# An antibody Fv against Bacillus RemB

The target, the extracellular matrix regulator RemB or one domain of it: MYISIGGDQVVKAKDLLAVLDCQTVKNSSSVQEFLGKWPVKPIQIGTDTCKSIVVTANHIYFSPLSSSTLIKRSKRGPLYD

The starting antibody Fv: VH: EVQLVESGGGLVQPGGSLRLSCAASGFSVDDYSIHWVRQAPGKGLEWVASIDLLEDSTSYADSVKGRFTISADTSKNTAYLQMNSLRAEDTAVYYCARRGNPGFLYWGQGTLVTVSS VL: DIQMTQSPSSLSASVGDRVTITCRASQSIYDNLAWYQQKPGKAPKLLIYSASNLQSGVPSRFSGSRSGTDFTLTISSLQPEDFATYYCQQGLVLPLTFGQGTKVEIK

The predicted pose of the binder on its target:
Amino acid sequence: MYISIGGDQVVKAKDLLAVLDCQTVKNSSSVQEFLGKWPVKPIQIGTDTCKSIVVTANHIYFSPLSSSTLIKRSKRGPLYD
Amino acid sequence: EVQLVESGGGLVQPGGSLRLSCAASGFSVDDYSIHWVRQAPGKGLEWVASIDLLEDSTSYADSVKGRFTISADTSKNTAYLQMNSLRAEDTAVYYCARRGNPGFLYWGQGTLVTVSS
Amino acid sequence: DIQMTQSPSSLSASVGDRVTITCRASQSIYDNLAWYQQKPGKAPKLLIYSASNLQSGVPSRFSGSRSGTDFTLTISSLQPEDFATYYCQQGLVLPLTFGQGTKVEIK
């Protein structure tokens, strides 16, 4: 099962480890440290500002979709309209 | 052609209200976030507010929270900035802008708001 | 909030000079930095997006670079039409924030 995280980017639901609010990049030292230690820089999706940080097994994405939107998509699966 | 046209600026007394309009053409306001950015005379640029209809979200700078409300009317393809409890420091040219990749590629010409007794 | 500290606030230069303007973010914004040119009475014009990408229609004498949280706009050979005010802007998170601006004047 795949979840769209904005633009043309999809991730496997089983690879999804966490979804964080992008505002934590400003005010959480643990998020800042985690992102700084990640071996590959985050992948920016789309043209708008970051609303969520999508953490997968292999990559971190800055998504223009909110964490609430992504949580709804993960619960509904690919068959919802 | 992408175009943004602001209107509704003018002279208003402190404590007064104005509503600015941002008429969009060449794209749908449903599909892109619309932002208001202001510039006081002789000063720099300050982001004011944004609306993202895809995410059903609005955001405001701290300097205007509680006083300004951003909205949009998709049938008119127009965004609005309702400005209440206006102060002298709100005097500025107000631009509406649409994001490109990733900065603001499209701007209106601006509308002047003057708050003075 | 992410502060953008831009320097210098103004500079004087001659046609043909190499001009460098810097902008520092108060924390990492990765490549989420744009540069704008603004002339009196006009809306800002996007020059550089994603720190280093030249916007279509912008002359190649403009370039941008990043080192950590330090960003640089360079004009390799200043032209008469380049006398304007320049702004940086972080685009990573709301509120979007601008540098204070750099006015480039003819010497």
């Amino acid at each position: 099962m795949y979840i769209s995280i904005g633009g043309d980017q999809v991730v496997k639901a089983k690879d999804l480890l966490a979804v964080l609010d992008c505002q934590t990049v400003k005010n959480s030292s643990s998020v800042q440290e985690f992102l700084g230690k990640w071996p590959v820089k985050p992948i920016q999706i789309g043209t708008d500002t970051c609303k969520s940080i999508v953490v997968t097994a292999n990559h971190i994405y800055f998504s223009p979709l909110s964490s609430s939107t992504l949580i709804k998509r993960s619960k509904r699966g690919p068959l919802y309209d | 052609e992408v175009q943004l046209v602001e209107s509704g600026g003018g002279l208003v007394q402190p404590g007064g209200s104005l509503r600015l309009s941002c008429a969009a053409s060449g794209f749908s306001v449903d599909d892109y976030s619309i932002h208001w950015v202001r510039q006081a005379p002789g000063k720099g640029l300050e982001w004011v507010a944004s609306i993202d209809l895809l995410e059903d979200s609005t955001s405001y700078a701290d300097s205007v929270k509680g006083r300004f409300t951003i909205s949009a009317d998709t049938s008119k393809n127009t965004a609005y900035l309702q400005m209440n409890s206006l102060r002298a420091e709100d005097t500025a040219v107000y631009y509406c802008a649409r994001r490109g990749n990733p900065g603001f590629l499209y701007w209106g010409q601006g509308t002047l708001v003057t708050v003075s007794s | 909030d992410i502060q953008m500290t831009q320097s210098p606030s103004s500079l004087s230069a001659s046609v043909g000079d190499r001009v460098t303007i810097t902008c520092r973010a108060s924390q990492s914004i990765y490549d989420n930095l744009a540069w704008y040119q603004q002339k009196p009475g006009k809306a800002p014009k996007l020059l550089i997006y994603s720190a280093s990408n030249l916007q279509s229609g912008v002359p190649s004498r403009f370039s941008g670079s990043r080192s950590g949280t330090d960003f640089t706009l360079t004009i390799s050979s200043l032209q008469p039409e380049d006398f304007a005010t320049y702004y940086c802007q972080q685009g990573l998170v709301l509120p979007l924030t601008f540098g204070q601006g750099t006015k480039v004047e003819i010497k």

The site centres on a target loop running from K41 to C50, flanked by strand residues K51 and F62, a helical patch from C22 to K26, and the stretch from P64 to T69. Binder residues carry the prefix H: (heavy) or L: (light) and are numbered sequentially along each chain, while target residues have no prefix. Every structure and outcome here is a computed view of the interface, with no laboratory measurement behind it.

Each mutant is compared with the parent sequence, meaning the best design so far.

## The heavy-chain loops and CDR-L3

The first mutant, H:P102Y with L:V93K, is predicted to be a far worse binder than the parent sequence. H:P102 only grazes T47, while L:V93 rests against C22, V25 and K26. The mutant has no reliable modelled pose. A lysine beside K26 could be repelled, but the two substitutions cannot be separated.

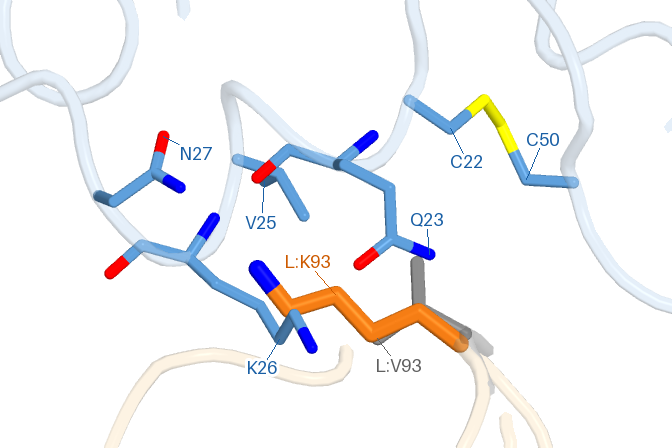
L:V93K near C22, V25 and K26, overlaid on the parent's pose, with the old side chain gray, the new one orange and target residues blue. Here and below, any dashes link polar atoms that lie close in one sampled model; the text goes by what most predictions agree on, which may be fewer bonds.

H:E55M is strongly unfavorable for predicted binding. The glutamate lies against K51 and L65 and hydrogen-bonds to S66 and T69. Methionine cannot reproduce those polar contacts, which probably explains why no dependable pose emerges.

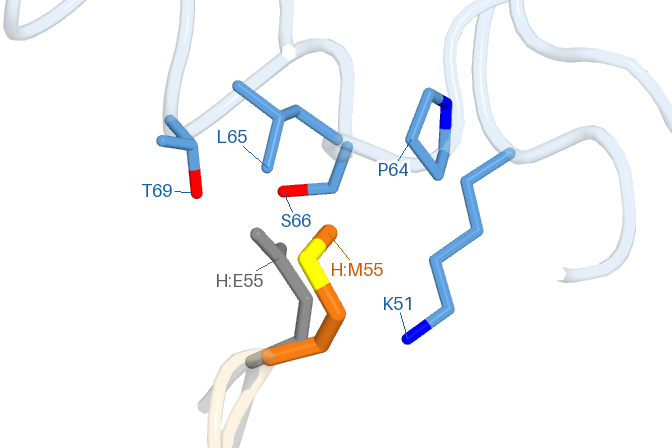
H:E55M overlaid on the parent's pose, near K51, L65, S66 and T69.

The binder with H:P102F, H:F104L and L:L96F should bind less avidly than the parent sequence. Of the original residues, H:P102 skims T47, H:F104 has no steady target contact, and L:L96 sits against T49. The mutant's placement is uncertain, so no single substitution can be blamed.

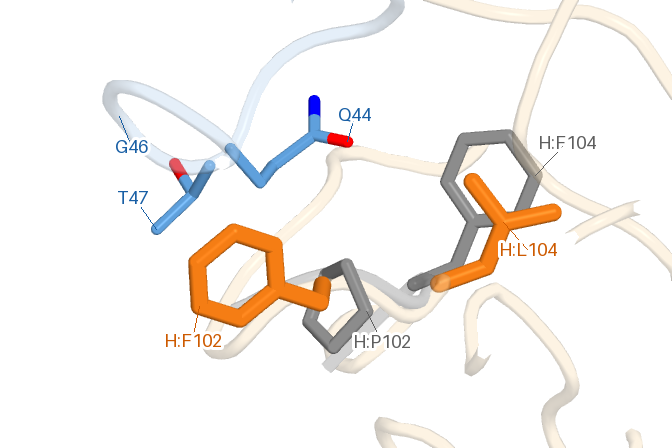
H:P102F and H:F104L, with Q44, G46 and T47.

With H:Y32Q, the predicted interaction benefits. Neither the tyrosine nor the glutamine touches the target steadily, so the contacts do not explain the gain. H:Y32Q joins the parent sequence.

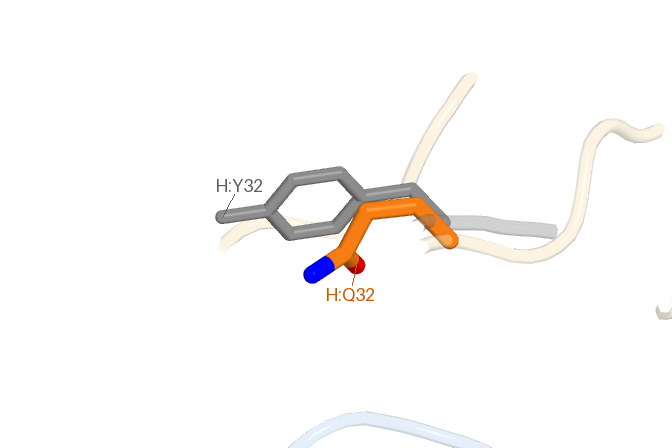
H:Y32Q, with no target residue close enough to draw.

## Around F62, D48 and T49

For L:Y30M with L:L92W, predicted binding is much lower. L:Y30 covers P42 and F62, while L:L92 also touches F62 and makes a backbone hydrogen bond with C50. The mutant cannot be placed with confidence. Losing one ring and adding a bulkier one elsewhere may spoil the fit around F62.

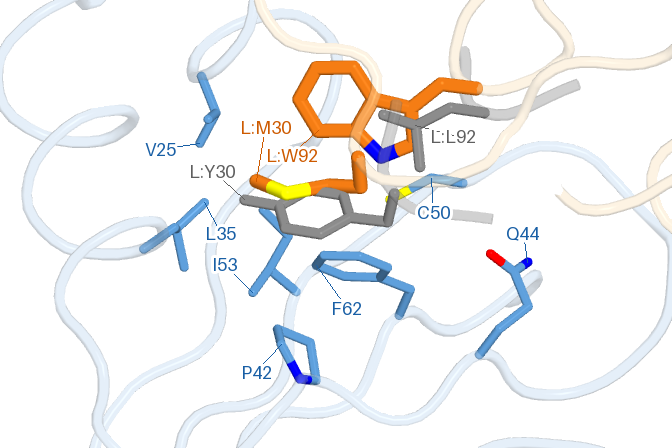
L:L92W and L:Y30M, with V25, L35, P42, C50 and F62.

The H:S33T mutant is predicted to be about as good a binder as the parent sequence. Both residues hydrogen-bond to D48, suggesting that the hydroxyl does the work and the extra methyl adds little. Serine stays.

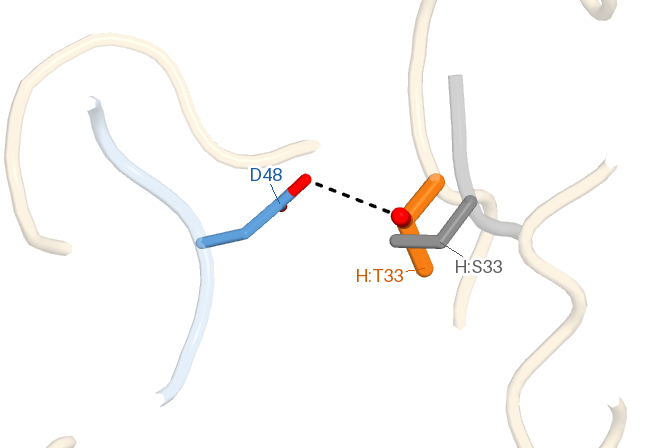
H:S33T beside D48.

Together, H:P102N, L:L92V and L:L94F are highly unfavorable for modelled binding. In the parent, H:P102 brushes G46 and T47, L:L92 meets C50 and F62, and the L:L94 backbone hydrogen-bonds to Q23 and K26. No convincing pose remains. Reshaping CDR-L3 may disturb its backbone contacts, though the cause is not isolated.

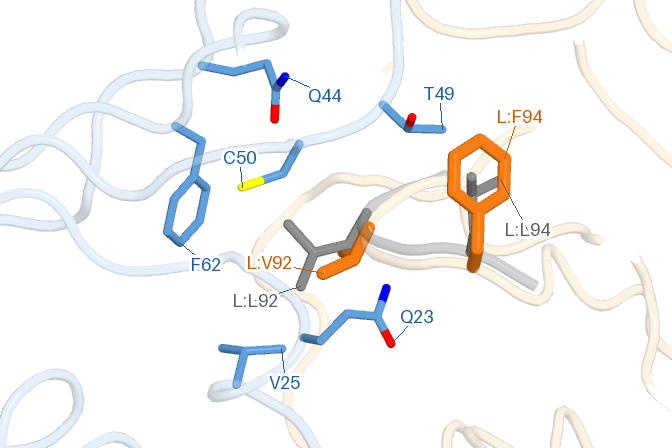
L:L92V and L:L94F overlaid on the parent's pose, near Q23, V25, C50 and F62.

The binder with L:L96K should bind far less avidly than the parent sequence. Leucine gives T49 a nonpolar surface to rest on, and with lysine the pose becomes unreliable. Burying a charge here is probably costly, even with the acidic D48 nearby.

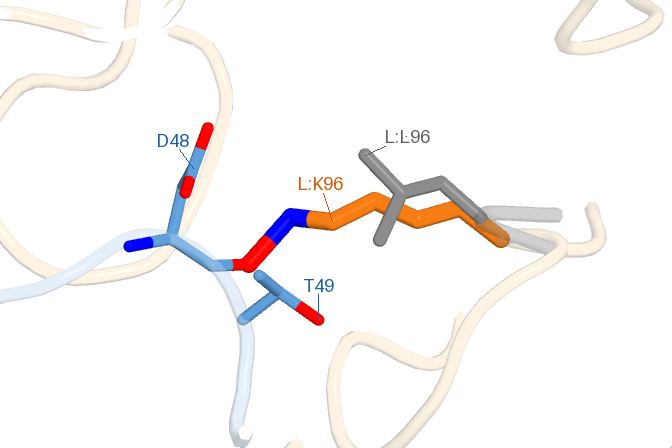
L:L96K beside D48 and T49.

## The light-chain loops

With L:Y30R, the predicted interaction suffers badly. The binder adopts a different pose, in which arginine lies against I43 and H59 and hydrogen-bonds to H59, abandoning the tyrosine's contacts with P42 and F62. That nonpolar patch seems to prefer a ring to a flexible, charged chain.

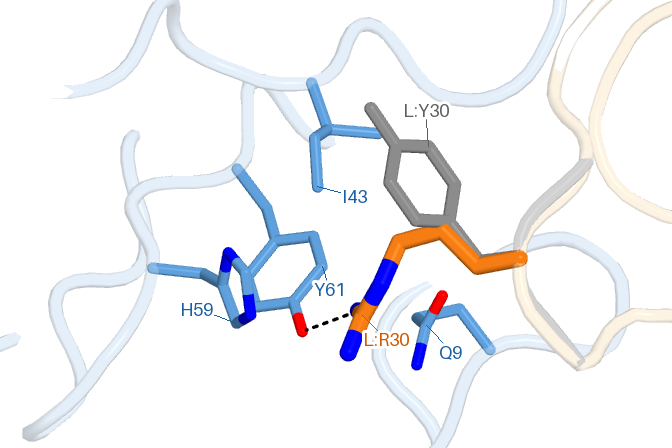
L:Y30R with the old binder laid onto the new pose, near I43, H59 and Y61.

For L:D31Q with L:P95D, computed binding is much lower. The salt bridge from L:D31 to K41 disappears, and glutamine only grazes K41, P42 and Q44. Either residue at L:95 makes just glancing contact with K26. The lost charge pair is a plausible cause, although removing proline could also loosen CDR-L3.

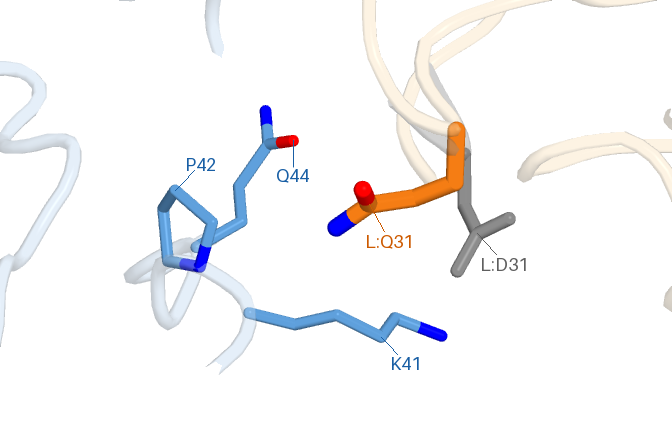
L:D31Q near K41, P42 and Q44.

The mutant combining L:Y30W and L:L94T is predicted to be a better binder than the parent sequence. Tryptophan keeps P42 and F62 and extends to V25 and L35, as a larger ring on a nonpolar patch might. Threonine preserves the backbone hydrogen bonds to Q23 and K26 and adds a side-chain bond to Q23. Either could contribute, and both are carried forward.

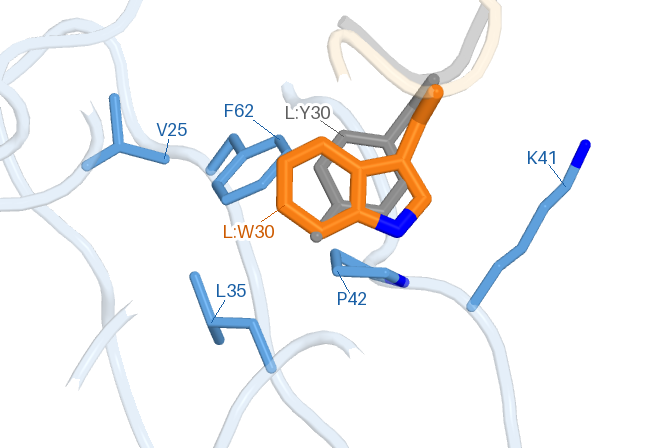
L:Y30W with V25, L35, P42 and F62.

## The heavy chain around D48 and K51

The combination of H:S33R, H:G100R and L:G91A is very unfavorable for predicted binding. H:R33 replaces serine's hydrogen bond to D48 with a salt bridge and bonds to T49 and P64, but it brings positive charge close to K51. H:R100 loses glycine's backbone bond to T47, while L:91 still scarcely meets T49. Repulsion and the loss of flexible glycines may outweigh the new contacts.

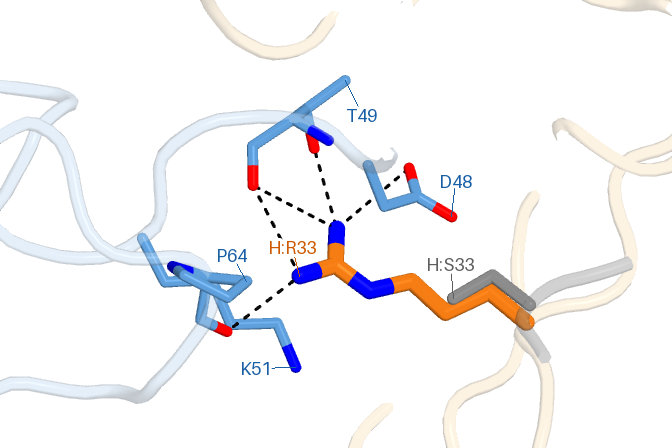
H:S33R among D48, T49, K51 and P64.

The binder with H:E55Q, H:R99T and H:P102F should bind more avidly than the parent sequence. H:Q55 keeps the hydrogen bonds to S66 and T69, suggesting that this position needs polarity more than charge. H:T99 trades arginine's bond to the T47 backbone for one to D48. Where proline made only light contact, H:F102 lies along Q44 to T47 and pairs its backbone with that of T47.

Nearby, H:Q32 now hydrogen-bonds to T47, although L:L92 loses its bond to C50. All three substitutions enter the parent sequence and share the credit. H:P102F appeared earlier in a weaker mutant, so its context evidently matters.

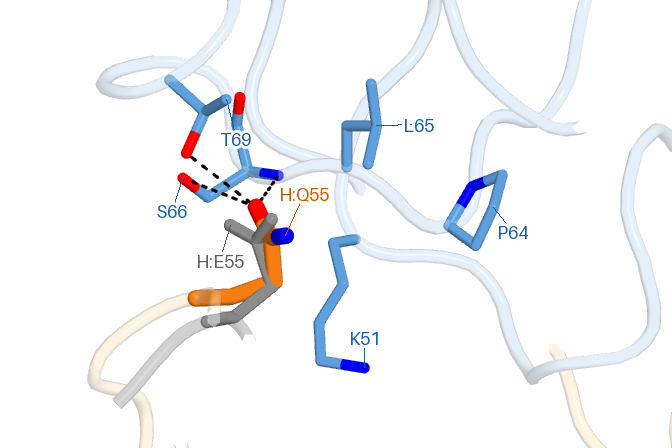
H:E55Q near K51, L65, S66 and T69.

With H:D52N, the modelled interaction suffers greatly. Aspartate forms a salt bridge with K51 while sitting close to the like-charged D48. Asparagine removes that repulsion and hydrogen-bonds to D48, but loses K51. This single substitution suggests that the salt bridge is worth more than relief from the neighbouring charge.

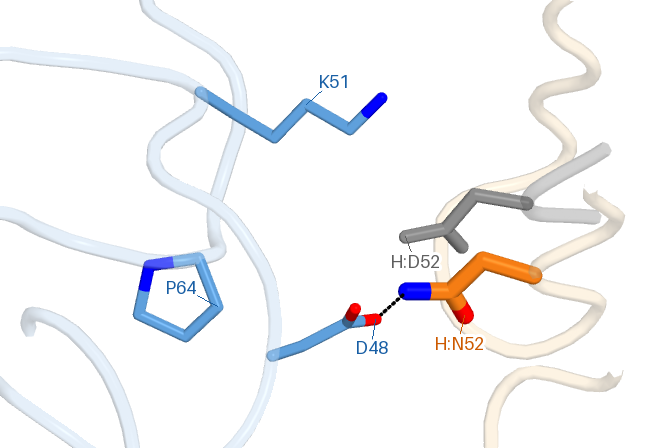
H:D52N with D48, K51 and P64.

## The heavy chain along Q44 to T49

For H:S33Q, H:D52G and H:F102W, predicted binding is lower. Tryptophan retains the phenylalanine's contacts and adds hydrogen bonds to the I45 and G46 backbone. However, H:Q33 swaps serine's bonds to D48 and K51 for bonds to T49, H:G52 gives up the salt bridge, and H:Q55 loses its bonds to S66. These losses could mask any benefit from tryptophan.

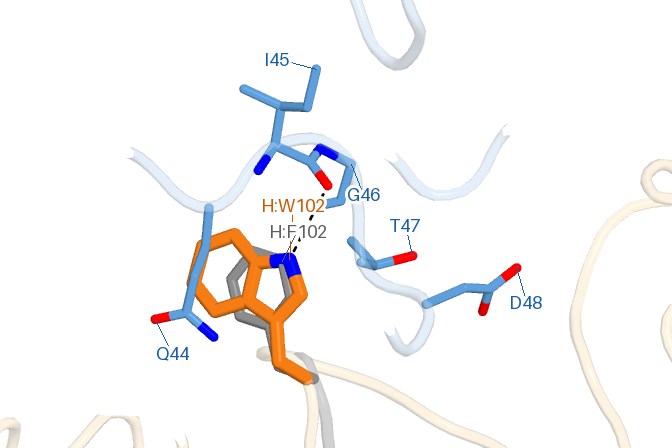
H:F102W along Q44, I45, G46 and T47.

The mutant with H:S57T, H:T99A and H:F102M is predicted to be a worse binder than the parent sequence. H:57 only brushes K51 before and after. Alanine still touches D48 but cannot hydrogen-bond through its side chain, and methionine keeps the backbone bond to T47 but loses I45. A looser hold on this loop is the likely cost.

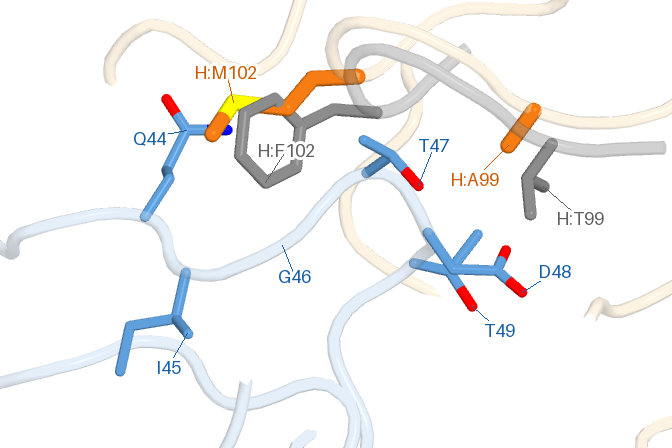
H:F102M and H:T99A beside the loop from Q44 to T49.

Together, H:N101Q, H:F102Y and L:S50N are sharply unfavorable for predicted binding. H:101 remains a marginal contact. Tyrosine hydrogen-bonds to the Q44 and G46 backbone but loses I45 and the backbone pairing with T47, while L:N50 drops serine's bond to Q44. The added hydroxyl may shift the ring, though the other substitutions could matter as much.

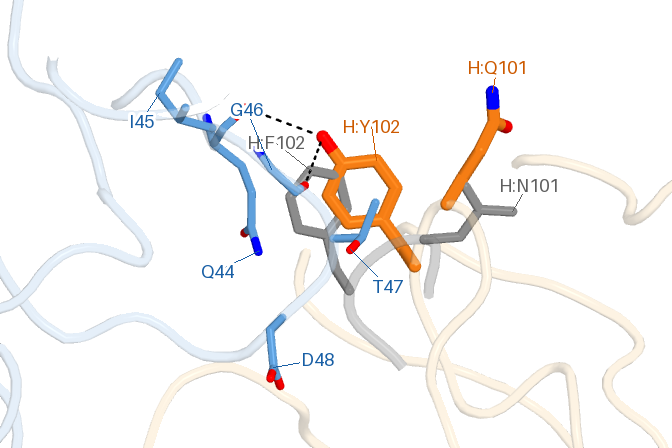
H:F102Y and H:N101Q along Q44 to D48.

## What RemB wants from a binder

The best design carries H:Y32Q, H:E55Q, H:R99T, H:P102F, L:Y30W and L:L94T. It has a confidently modelled interface and is predicted to bind far better than the starting Fv.

Its sequence: VH: EVQLVESGGGLVQPGGSLRLSCAASGFSVDDQSIHWVRQAPGKGLEWVASIDLLQDSTSYADSVKGRFTISADTSKNTAYLQMNSLRAEDTAVYYCARTGNFGFLYWGQGTLVTVSS VL: DIQMTQSPSSLSASVGDRVTITCRASQSIWDNLAWYQQKPGKAPKLLIYSASNLQSGVPSRFSGSRSGTDFTLTISSLQPEDFATYYCQQGLVTPLTFGQGTKVEIK

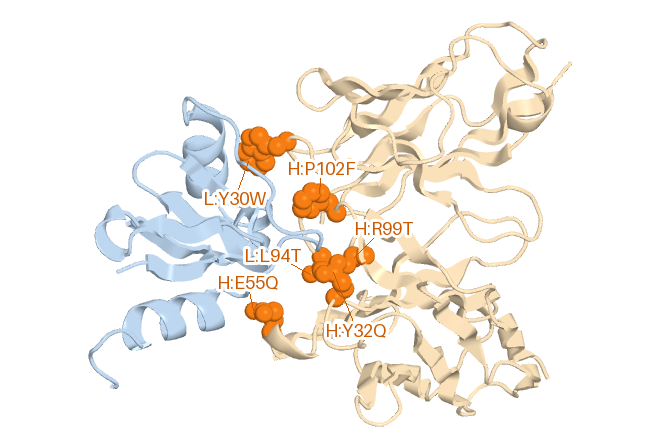
The final complex, with the target pale blue, the binder pale orange and the side chains changed from the start as orange spheres.

The predictions favor aromatic rings at two places: tryptophan at L:30 over L35, P42 and F62, and phenylalanine at H:102 along Q44 to T47. They favor small hydroxyl side chains at H:33 and H:99 for D48 and at L:94 for Q23, with a hydrogen-bonding glutamine at H:55 for S66 and T69 and another at H:32 near T47. The lysines K51 and K41 appear to want the aspartates at H:52 and L:31, and the nonpolar residues at L:92, L:93 and L:96 are best retained. Many of these preferences come from combined substitutions and remain tentative.

The clearest predicted penalties, each seen alone, come from neutralizing H:D52, putting methionine at H:55, and placing a positive charge at L:30 or L:96.